# Fitting a minibinder to an exposed helix of a phage connector protein

An exposed helix offers a binder no deep pocket to fill. At this site on the phage gp6-like head-tail connector protein from Erysipelotrichales, a tryptophan and a phenylalanine lie among polar and charged residues, so a partner has to cover hydrophobic rings while accommodating neighbors that favor water. All structures and binding effects below were computed, and none was tested by experiment.

Target sequence: MDNMAKLTILKNNLQMLNNTNDEYLDSLLEQAESLMKREGIQNDETMDYHMAQIDYAAFLFRKRANLEAPFPDHLRWELNNLLFSQKAR

Starting binder sequence: MSEEERKEMEMAKRNVKLAAEILKKNDSEENRELIKEFLRKYLPDKKEREEVKKSLSEEDRKLFEEILKEVD

Backbone model:
Amino acid sequence: MDNMAKLTILKNNLQMLNNTNDEYLDSLLEQAESLMKREGIQNDETMDYHMAQIDYAAFLFRKRANLEAPFPDHLRWELNNLLFSQKAR
Amino acid sequence: MSEEERKEMEMAKRNVKLAAEILKKNDSEENRELIKEFLRKYLPDKKEREEVKKSLSEEDRKLFEEILKEVD
């Protein structure tokens, strides 16, 4: 999935109607990939990987607006599923 | 149980099944510690662990029970 497609899905998740935050959202997608790599999750170019990256970036955006925002349980399960799937290969 | 709780239990069952596959393929100290950390953080409740056990094959259940002894 190319970066434009990820940005489009991320903006839809955040209900954004304009391009004001595009550069910032790109940086969050890069940040999410880096954080996932630190947890041992490789970018295998699967849809499951890209969707987790987008969900992670959305969390980072919401946490910026609300420092008390908890890490979503479904995101933690997505990330662990990716990690275990990659290790089970 | 709510729909969200049901989805989380299904994800937990999938993750534990994958953990068993990891051990069958490469039973290493590193992989065991990874699986134990997951169980401590995300499946600490003994009732949930018992529910997950019911979904496993006998082989996978034996592996899971062995790992659980090291967690507790």
């Amino acid at each position: 999935m190319d970066n434009m497609a990820k940005l489009t899905i991320l903006k839809n998740n955040l209900q954004m109607l304009n391009n004001t935050n595009d550069e910032y959202l790109d940086s969050l997608l890069e940040q999410a990939e880096s954080l996932m790599k630190r947890e041992g999750i490789q970018n295998d170019e699967t849809m499951d990987y890209h969707m987790a990256q987008i969900d992670y970036a959305a969390f980072l955006f919401r946490k910026r607006a609300n420092l008390e925002a908890p890490f979503p349980d479904h995101l933690r399960w997505e990330l662990n599923n990716l990690l275990f799937s990659q290790k089970a290969r | 149980m709510s729909e969200e709780e049901r989805k989380e239990m299904e994800m937990a069952k999938r993750n534990v099944k994958l953990a068993a596959e990891i051990l069958k393929k490469n039973d290493s100290e590193e992989n065991r510690e990874l699986i134990k950390e997951f169980l401590r953080k995300y499946l600490p409740d003994k009732k949930e662990r018992e529910e997950v056990k019911k979904s496993l094959s006998e082989e996978d259940r034996k592996l899971f029970e062995e790992i659980l002894k090291e967690v507790d």

The 72-residue minibinder used its first two helices to contact the target between Asp73 and Arg89. Each candidate was made from, and compared with, the best design so far, called the parent.

## 1. L18V/K25I

L18V/K25I was predicted to impair binding. In the parent's first helix, Leu18 lay against target Phe84 and Ser85, while Lys25 hydrogen-bonded to the target backbone at Ala88 and Arg89. The candidate could not be placed reliably. Valine's shorter reach or isoleucine's lack of a side-chain donor could have been responsible.

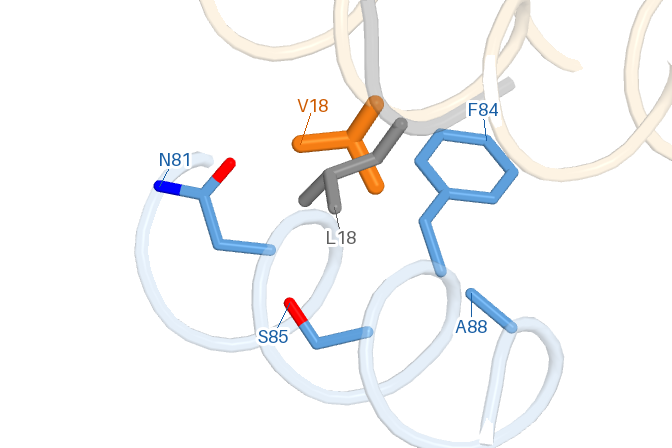
L18V is shown near target Asn81, Phe84, Ser85 and Ala88, with the old side chain gray, the new one orange and target residues blue. Only one of the repeated predictions is pictured each time, with dashes for its possible hydrogen bonds; only those that persist from model to model count as bonds in the text.

## 2. M11W/L34Q

Predicted binding was weaker with M11W/L34Q. Met11 had contacted target Trp77 and Asn81, and Leu34, in the second helix, had met target Leu83, Phe84 and Lys87. No dependable complex emerged, and the effects of added bulk and added polarity could not be separated.

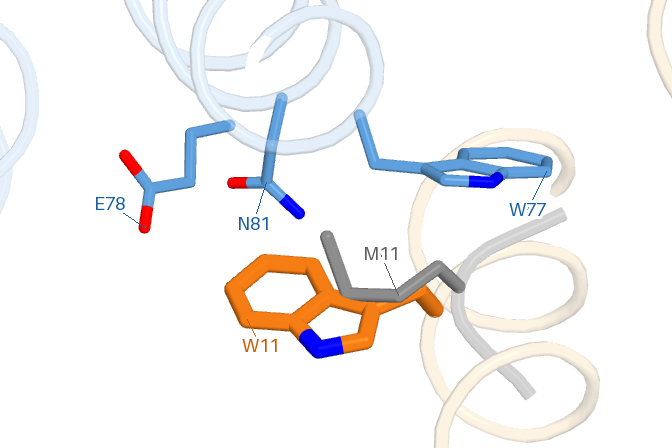
M11W is shown with target Trp77, Glu78 and Asn81.

## 3. E4K/M11E

E4K/M11E was predicted to improve binding and became the parent. In the first helix, Glu4 had made no consistent contact, whereas Lys4 grazed target Asp73. Glu11 kept methionine's contact with target Trp77 but not Asn81, and binder Tyr42 lost its hydrogen bond to target Arg76. A positive charge near Asp73 may have helped, although neither replacement was tested alone.

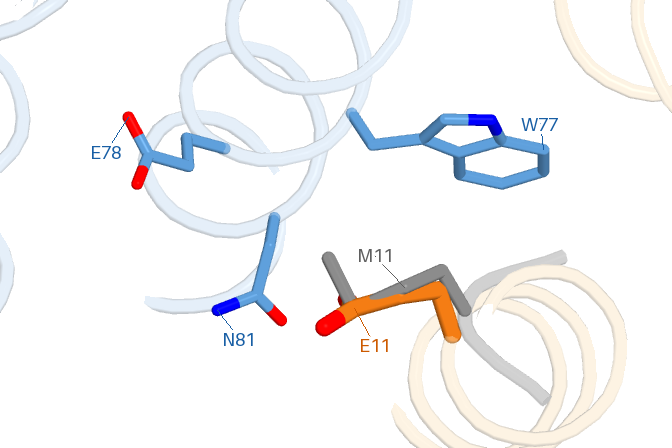
M11E is shown with target Trp77, Glu78 and Asn81.

## 4. I22L

I22L was predicted to diminish binding. Ile22, in the first helix, had touched target Phe84, Lys87 and Ala88, but leucine missed Phe84. Binder Asn15 also lost that ring and its hydrogen bond to target Asn80, although new contacts formed along the helix. Isoleucine's branching probably fitted Phe84 better.

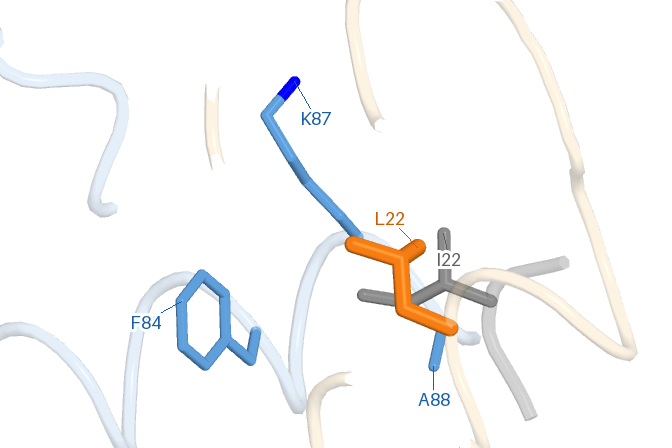
I22L is shown with target Phe84, Lys87 and Ala88.

## 5. I35L

I35L was predicted to be strongly deleterious. Ile35, in the second helix, had only brushed target Phe84, and the candidate had no well-defined binding mode. So slight a contact did not explain so large an effect.

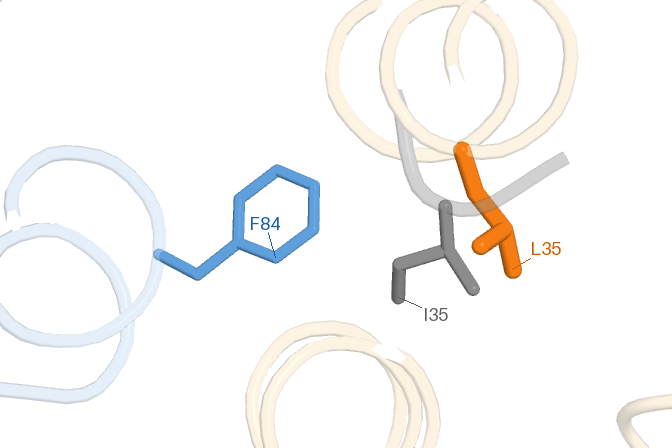
I35L is shown beside target Phe84.

## 6. A19L

With A19L, predicted binding was much weaker. Ala19, in the first helix, had rested its methyl group on target Phe84. The candidate's placement was uncertain, perhaps because leucine took up space needed by the ring.

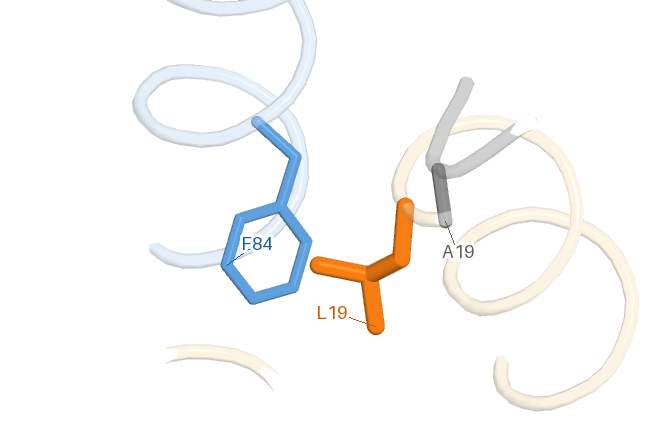
A19L is shown beside target Phe84.

## 7. K25Q/L34M

K25Q/L34M was predicted to impair binding severely. Lys25 had hydrogen-bonded to the backbone of target Arg89, and Leu34 had contacted target Phe84 and Lys87. The replacements removed a charge and a branched side chain, but without a reliable complex or separate tests, neither could be blamed.

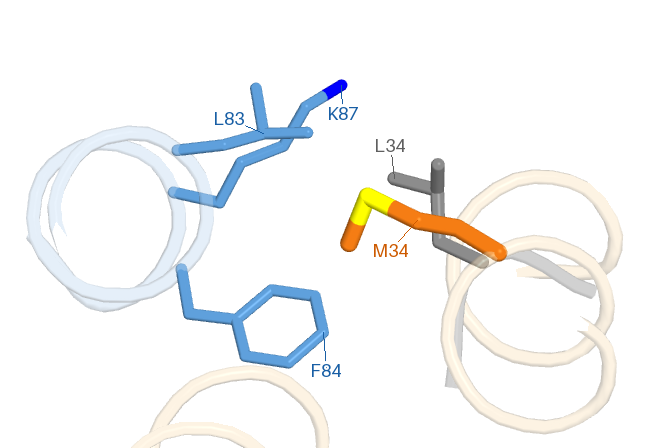
L34M is shown with target Leu83, Phe84 and Lys87.

## 8. L34I

L34I was predicted to be beneficial and was carried forward. Ile34 kept leucine's contact with target Phe84 but not Lys87. Binder Asn15 and Lys25 lost their hydrogen bonds to target Asn80 and Arg89, respectively. These losses did not explain the gain, though branching nearer the backbone may have suited the ring.

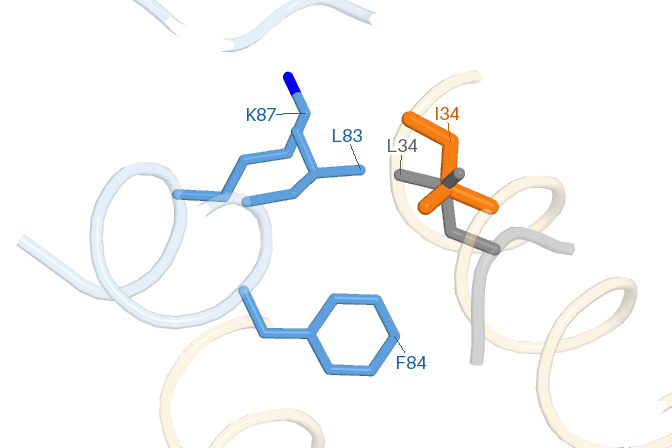
L34I is shown with target Leu83, Phe84 and Lys87.

## 9. A19N

A19N was predicted to diminish binding sharply. Alanine had sat against target Phe84, and with asparagine no trustworthy arrangement was found. Since polar asparagine fared like nonpolar leucine, size was the likely shared problem.

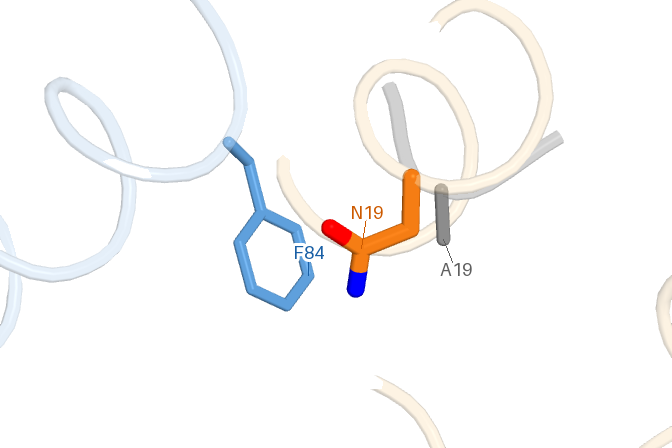
A19N is overlaid on the parent's pose beside target Phe84.

## 10. I34W

Predicted binding was far weaker after I34W. Ile34 had contacted target Phe84, whereas the candidate could not be positioned with confidence. The broad indole was probably too large for a place that accepted leucine and isoleucine.

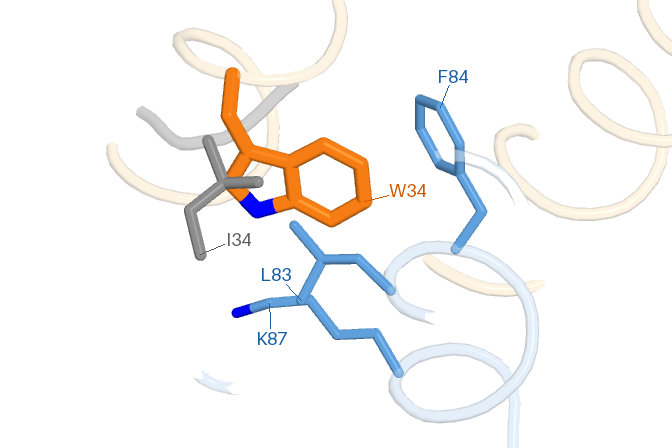
I34W is shown with target Leu83, Phe84 and Lys87.

## 11. A12I

A12I was predicted to boost binding greatly and became the parent. Like alanine, Ile12 met target Trp77 from the first helix, presumably covering more of the indole. Binder Glu8 gained contact with Trp77 and no longer sat near the like charge of target Asp73. Binder Asn15 hydrogen-bonded to the backbone of target Asn80, and binder Tyr42 also bonded to that residue, suggesting a better fit beyond the replacement itself.

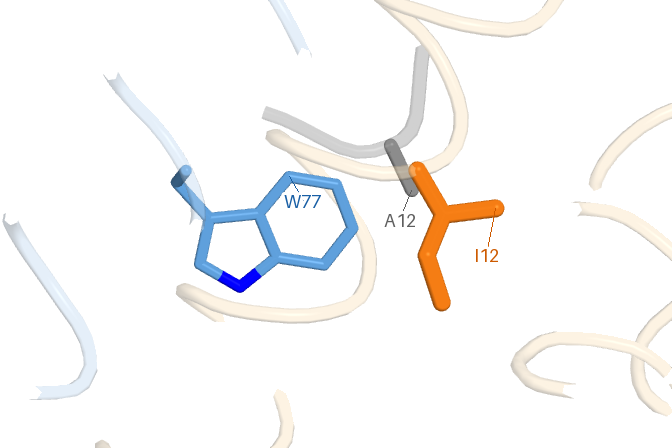
A12I is shown beside target Trp77.

## 12. N15Q/K25Y

N15Q/K25Y was predicted to be highly deleterious. Asn15, midway along the first helix, had touched target Phe84 and bonded to the Asn80 backbone, while Lys25 had only skimmed target Ala88. The candidate's binding mode was unresolved. A longer amide might have misplaced the hydrogen bond, but the tyrosine could equally have been responsible.

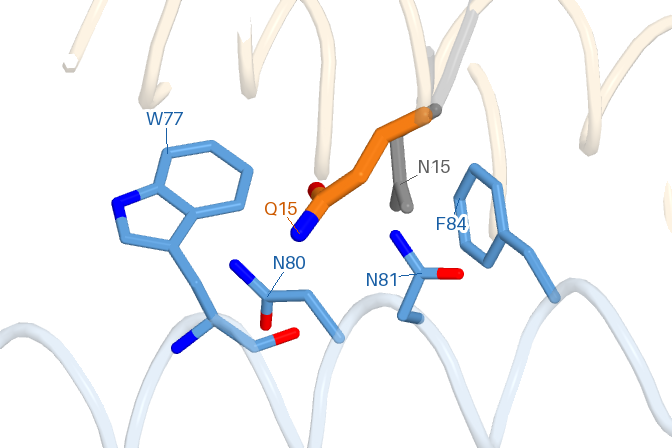
N15Q is overlaid on the parent's pose with target Trp77, Asn80, Asn81 and Phe84.

## 13. E8L/E11R

E8L/E11R was predicted to be neutral, and the parent was retained. Both first-helix positions contacted target Trp77 before and after, although binder Lys4 lost a salt bridge to target Asp73. The ring's neighbors may have mattered more for their aliphatic portions than their charge, or opposing effects may have cancelled.

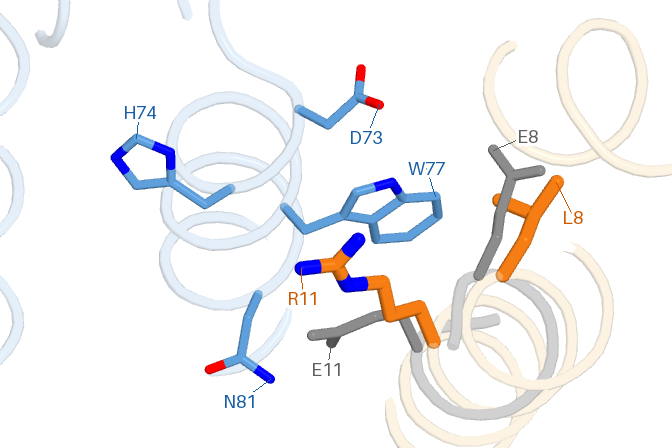
E8L/E11R is shown with target Asp73, His74, Trp77 and Asn81.

## 14. E11W

E11W was predicted to impair binding greatly. Glu11 had simply leaned on target Trp77, whereas Trp11 also reached target Asn80 and hydrogen-bonded to Asn81 and the Trp77 backbone. Further hydrogen bonds appeared elsewhere, but binder Ile12 lost Trp77 and binder Asn15 lost its bond to the Asn80 backbone. The bulky ring apparently displaced interactions worth more than those it added.

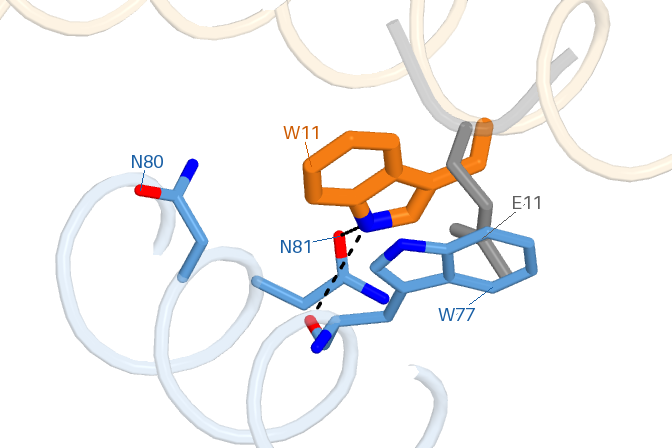
E11W is shown with target Trp77, Asn80 and Asn81.

## 15. I12M

Predicted binding was weaker with I12M. Methionine still touched target Trp77, but binder Glu8 left that ring and again lay near target Asp73. The bonds that binder Asn15 and Tyr42 had gained to target Asn80 disappeared. Flexible methionine seemed less able than isoleucine to hold this arrangement.

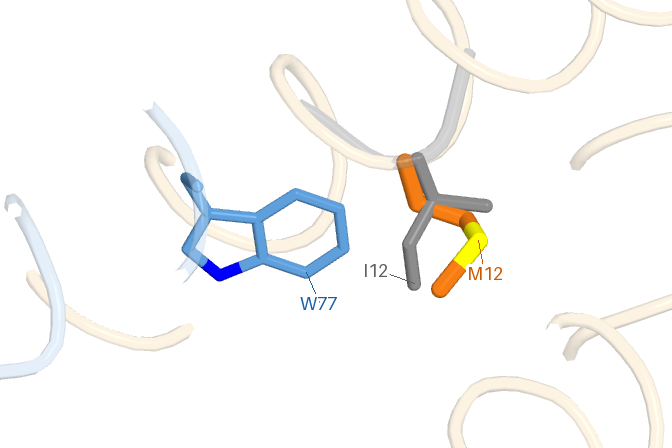
I12M is shown beside target Trp77.

## 16. A19Y

A19Y was predicted to diminish binding severely. Replacing the methyl group next to target Phe84 with an aromatic ring left no credible complex. Together with leucine and asparagine, tyrosine pointed to a tight size limit.

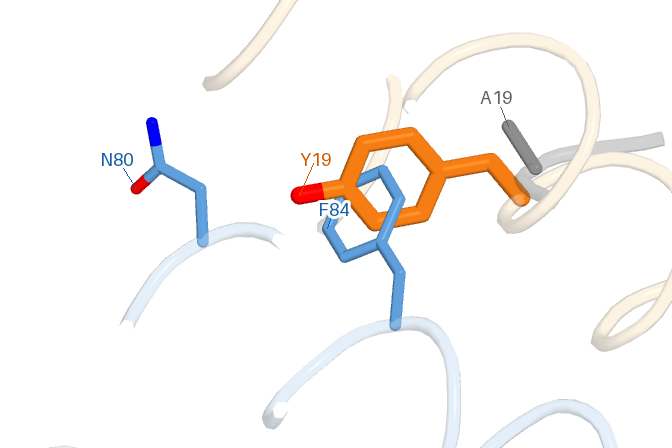
A19Y is overlaid on the parent's pose with target Asn80 and Phe84.

## 17. I22R

For I22R, predicted binding was much weaker. Ile22 had nestled against target Phe84, Lys87 and Ala88, and arginine's contacts could not be established. It may have fitted the ring poorly, as leucine seemed to, while also bringing a positive charge toward Lys87.

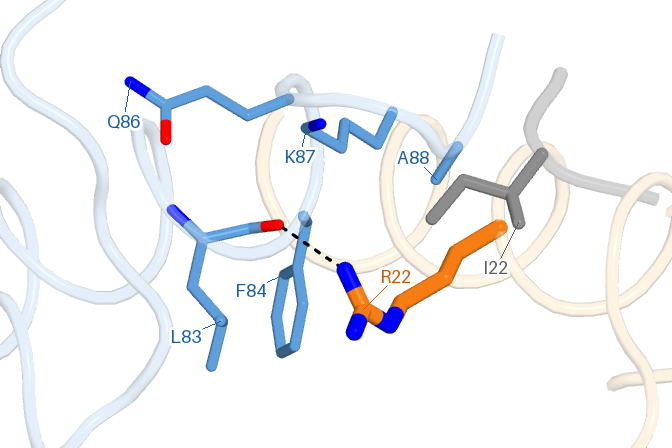
I22R is shown with target Leu83, Phe84, Gln86, Lys87 and Ala88.

## 18. K25Y

K25Y was predicted to be strongly deleterious. Lysine and tyrosine both made only glancing contact with target Ala88, although binder Tyr42 lost its hydrogen bond to target Asn80. The local contacts did not account for the penalty. Because K25Y was so costly alone, candidate 12 revealed little about N15Q.

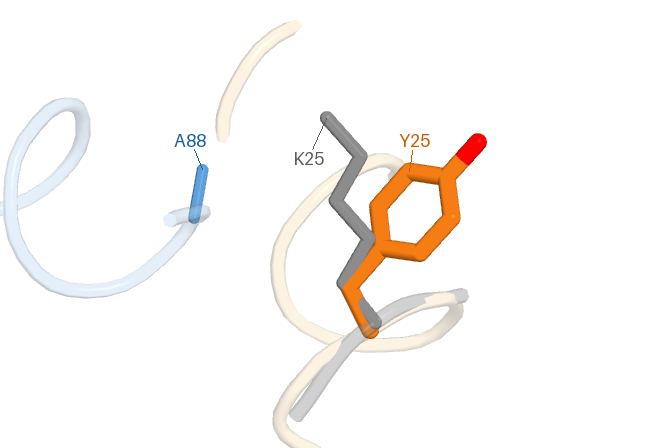
K25Y is shown beside target Ala88.

## The final design and what the predictions favored

Candidate 11 was the best overall. It carried E4K/M11E/A12I/L34I, its interface was modeled with confidence, and its predicted binding was much stronger than that of the starting design.

Final binder sequence: MSEKERKEMEEIKRNVKLAAEILKKNDSEENREIIKEFLRKYLPDKKEREEVKKSLSEEDRKLFEEILKEVD

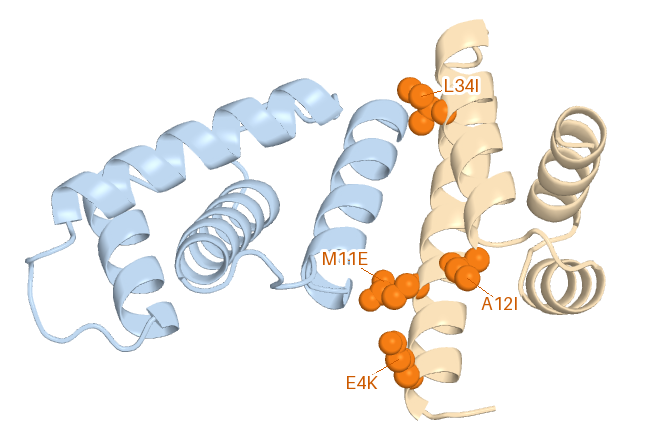
The final complex is shown with the target pale blue, the binder pale orange and side chains that differ from the start as orange spheres.

The predictions favored closely fitted hydrophobic side chains around target Trp77 and Phe84. At Trp77, β-branched isoleucine was the best residue tried at binder position 12. Phe84 was surrounded by binder Leu18, a small Ala19 and isoleucines at 22, 34 and 35, each preferred over leucine. Binder Phe38, never varied, spanned both rings.

Polar support came from binder Asn15 and Tyr42 bonding to target Asn80, and from binder Lys4 pairing with target Asp73, although their individual contributions were not isolated. Binder positions 8 and 11 tolerated a joint change to leucine and arginine, while every candidate that replaced Lys25 had weaker predicted binding.

The predictions argued against enlarging binder Ala19, placing arginine at 22 or tyrosine at 25, and introducing tryptophan at 11 or 34. Side-chain shape around the target's two rings appeared to matter more than added bulk or extra hydrogen bonds.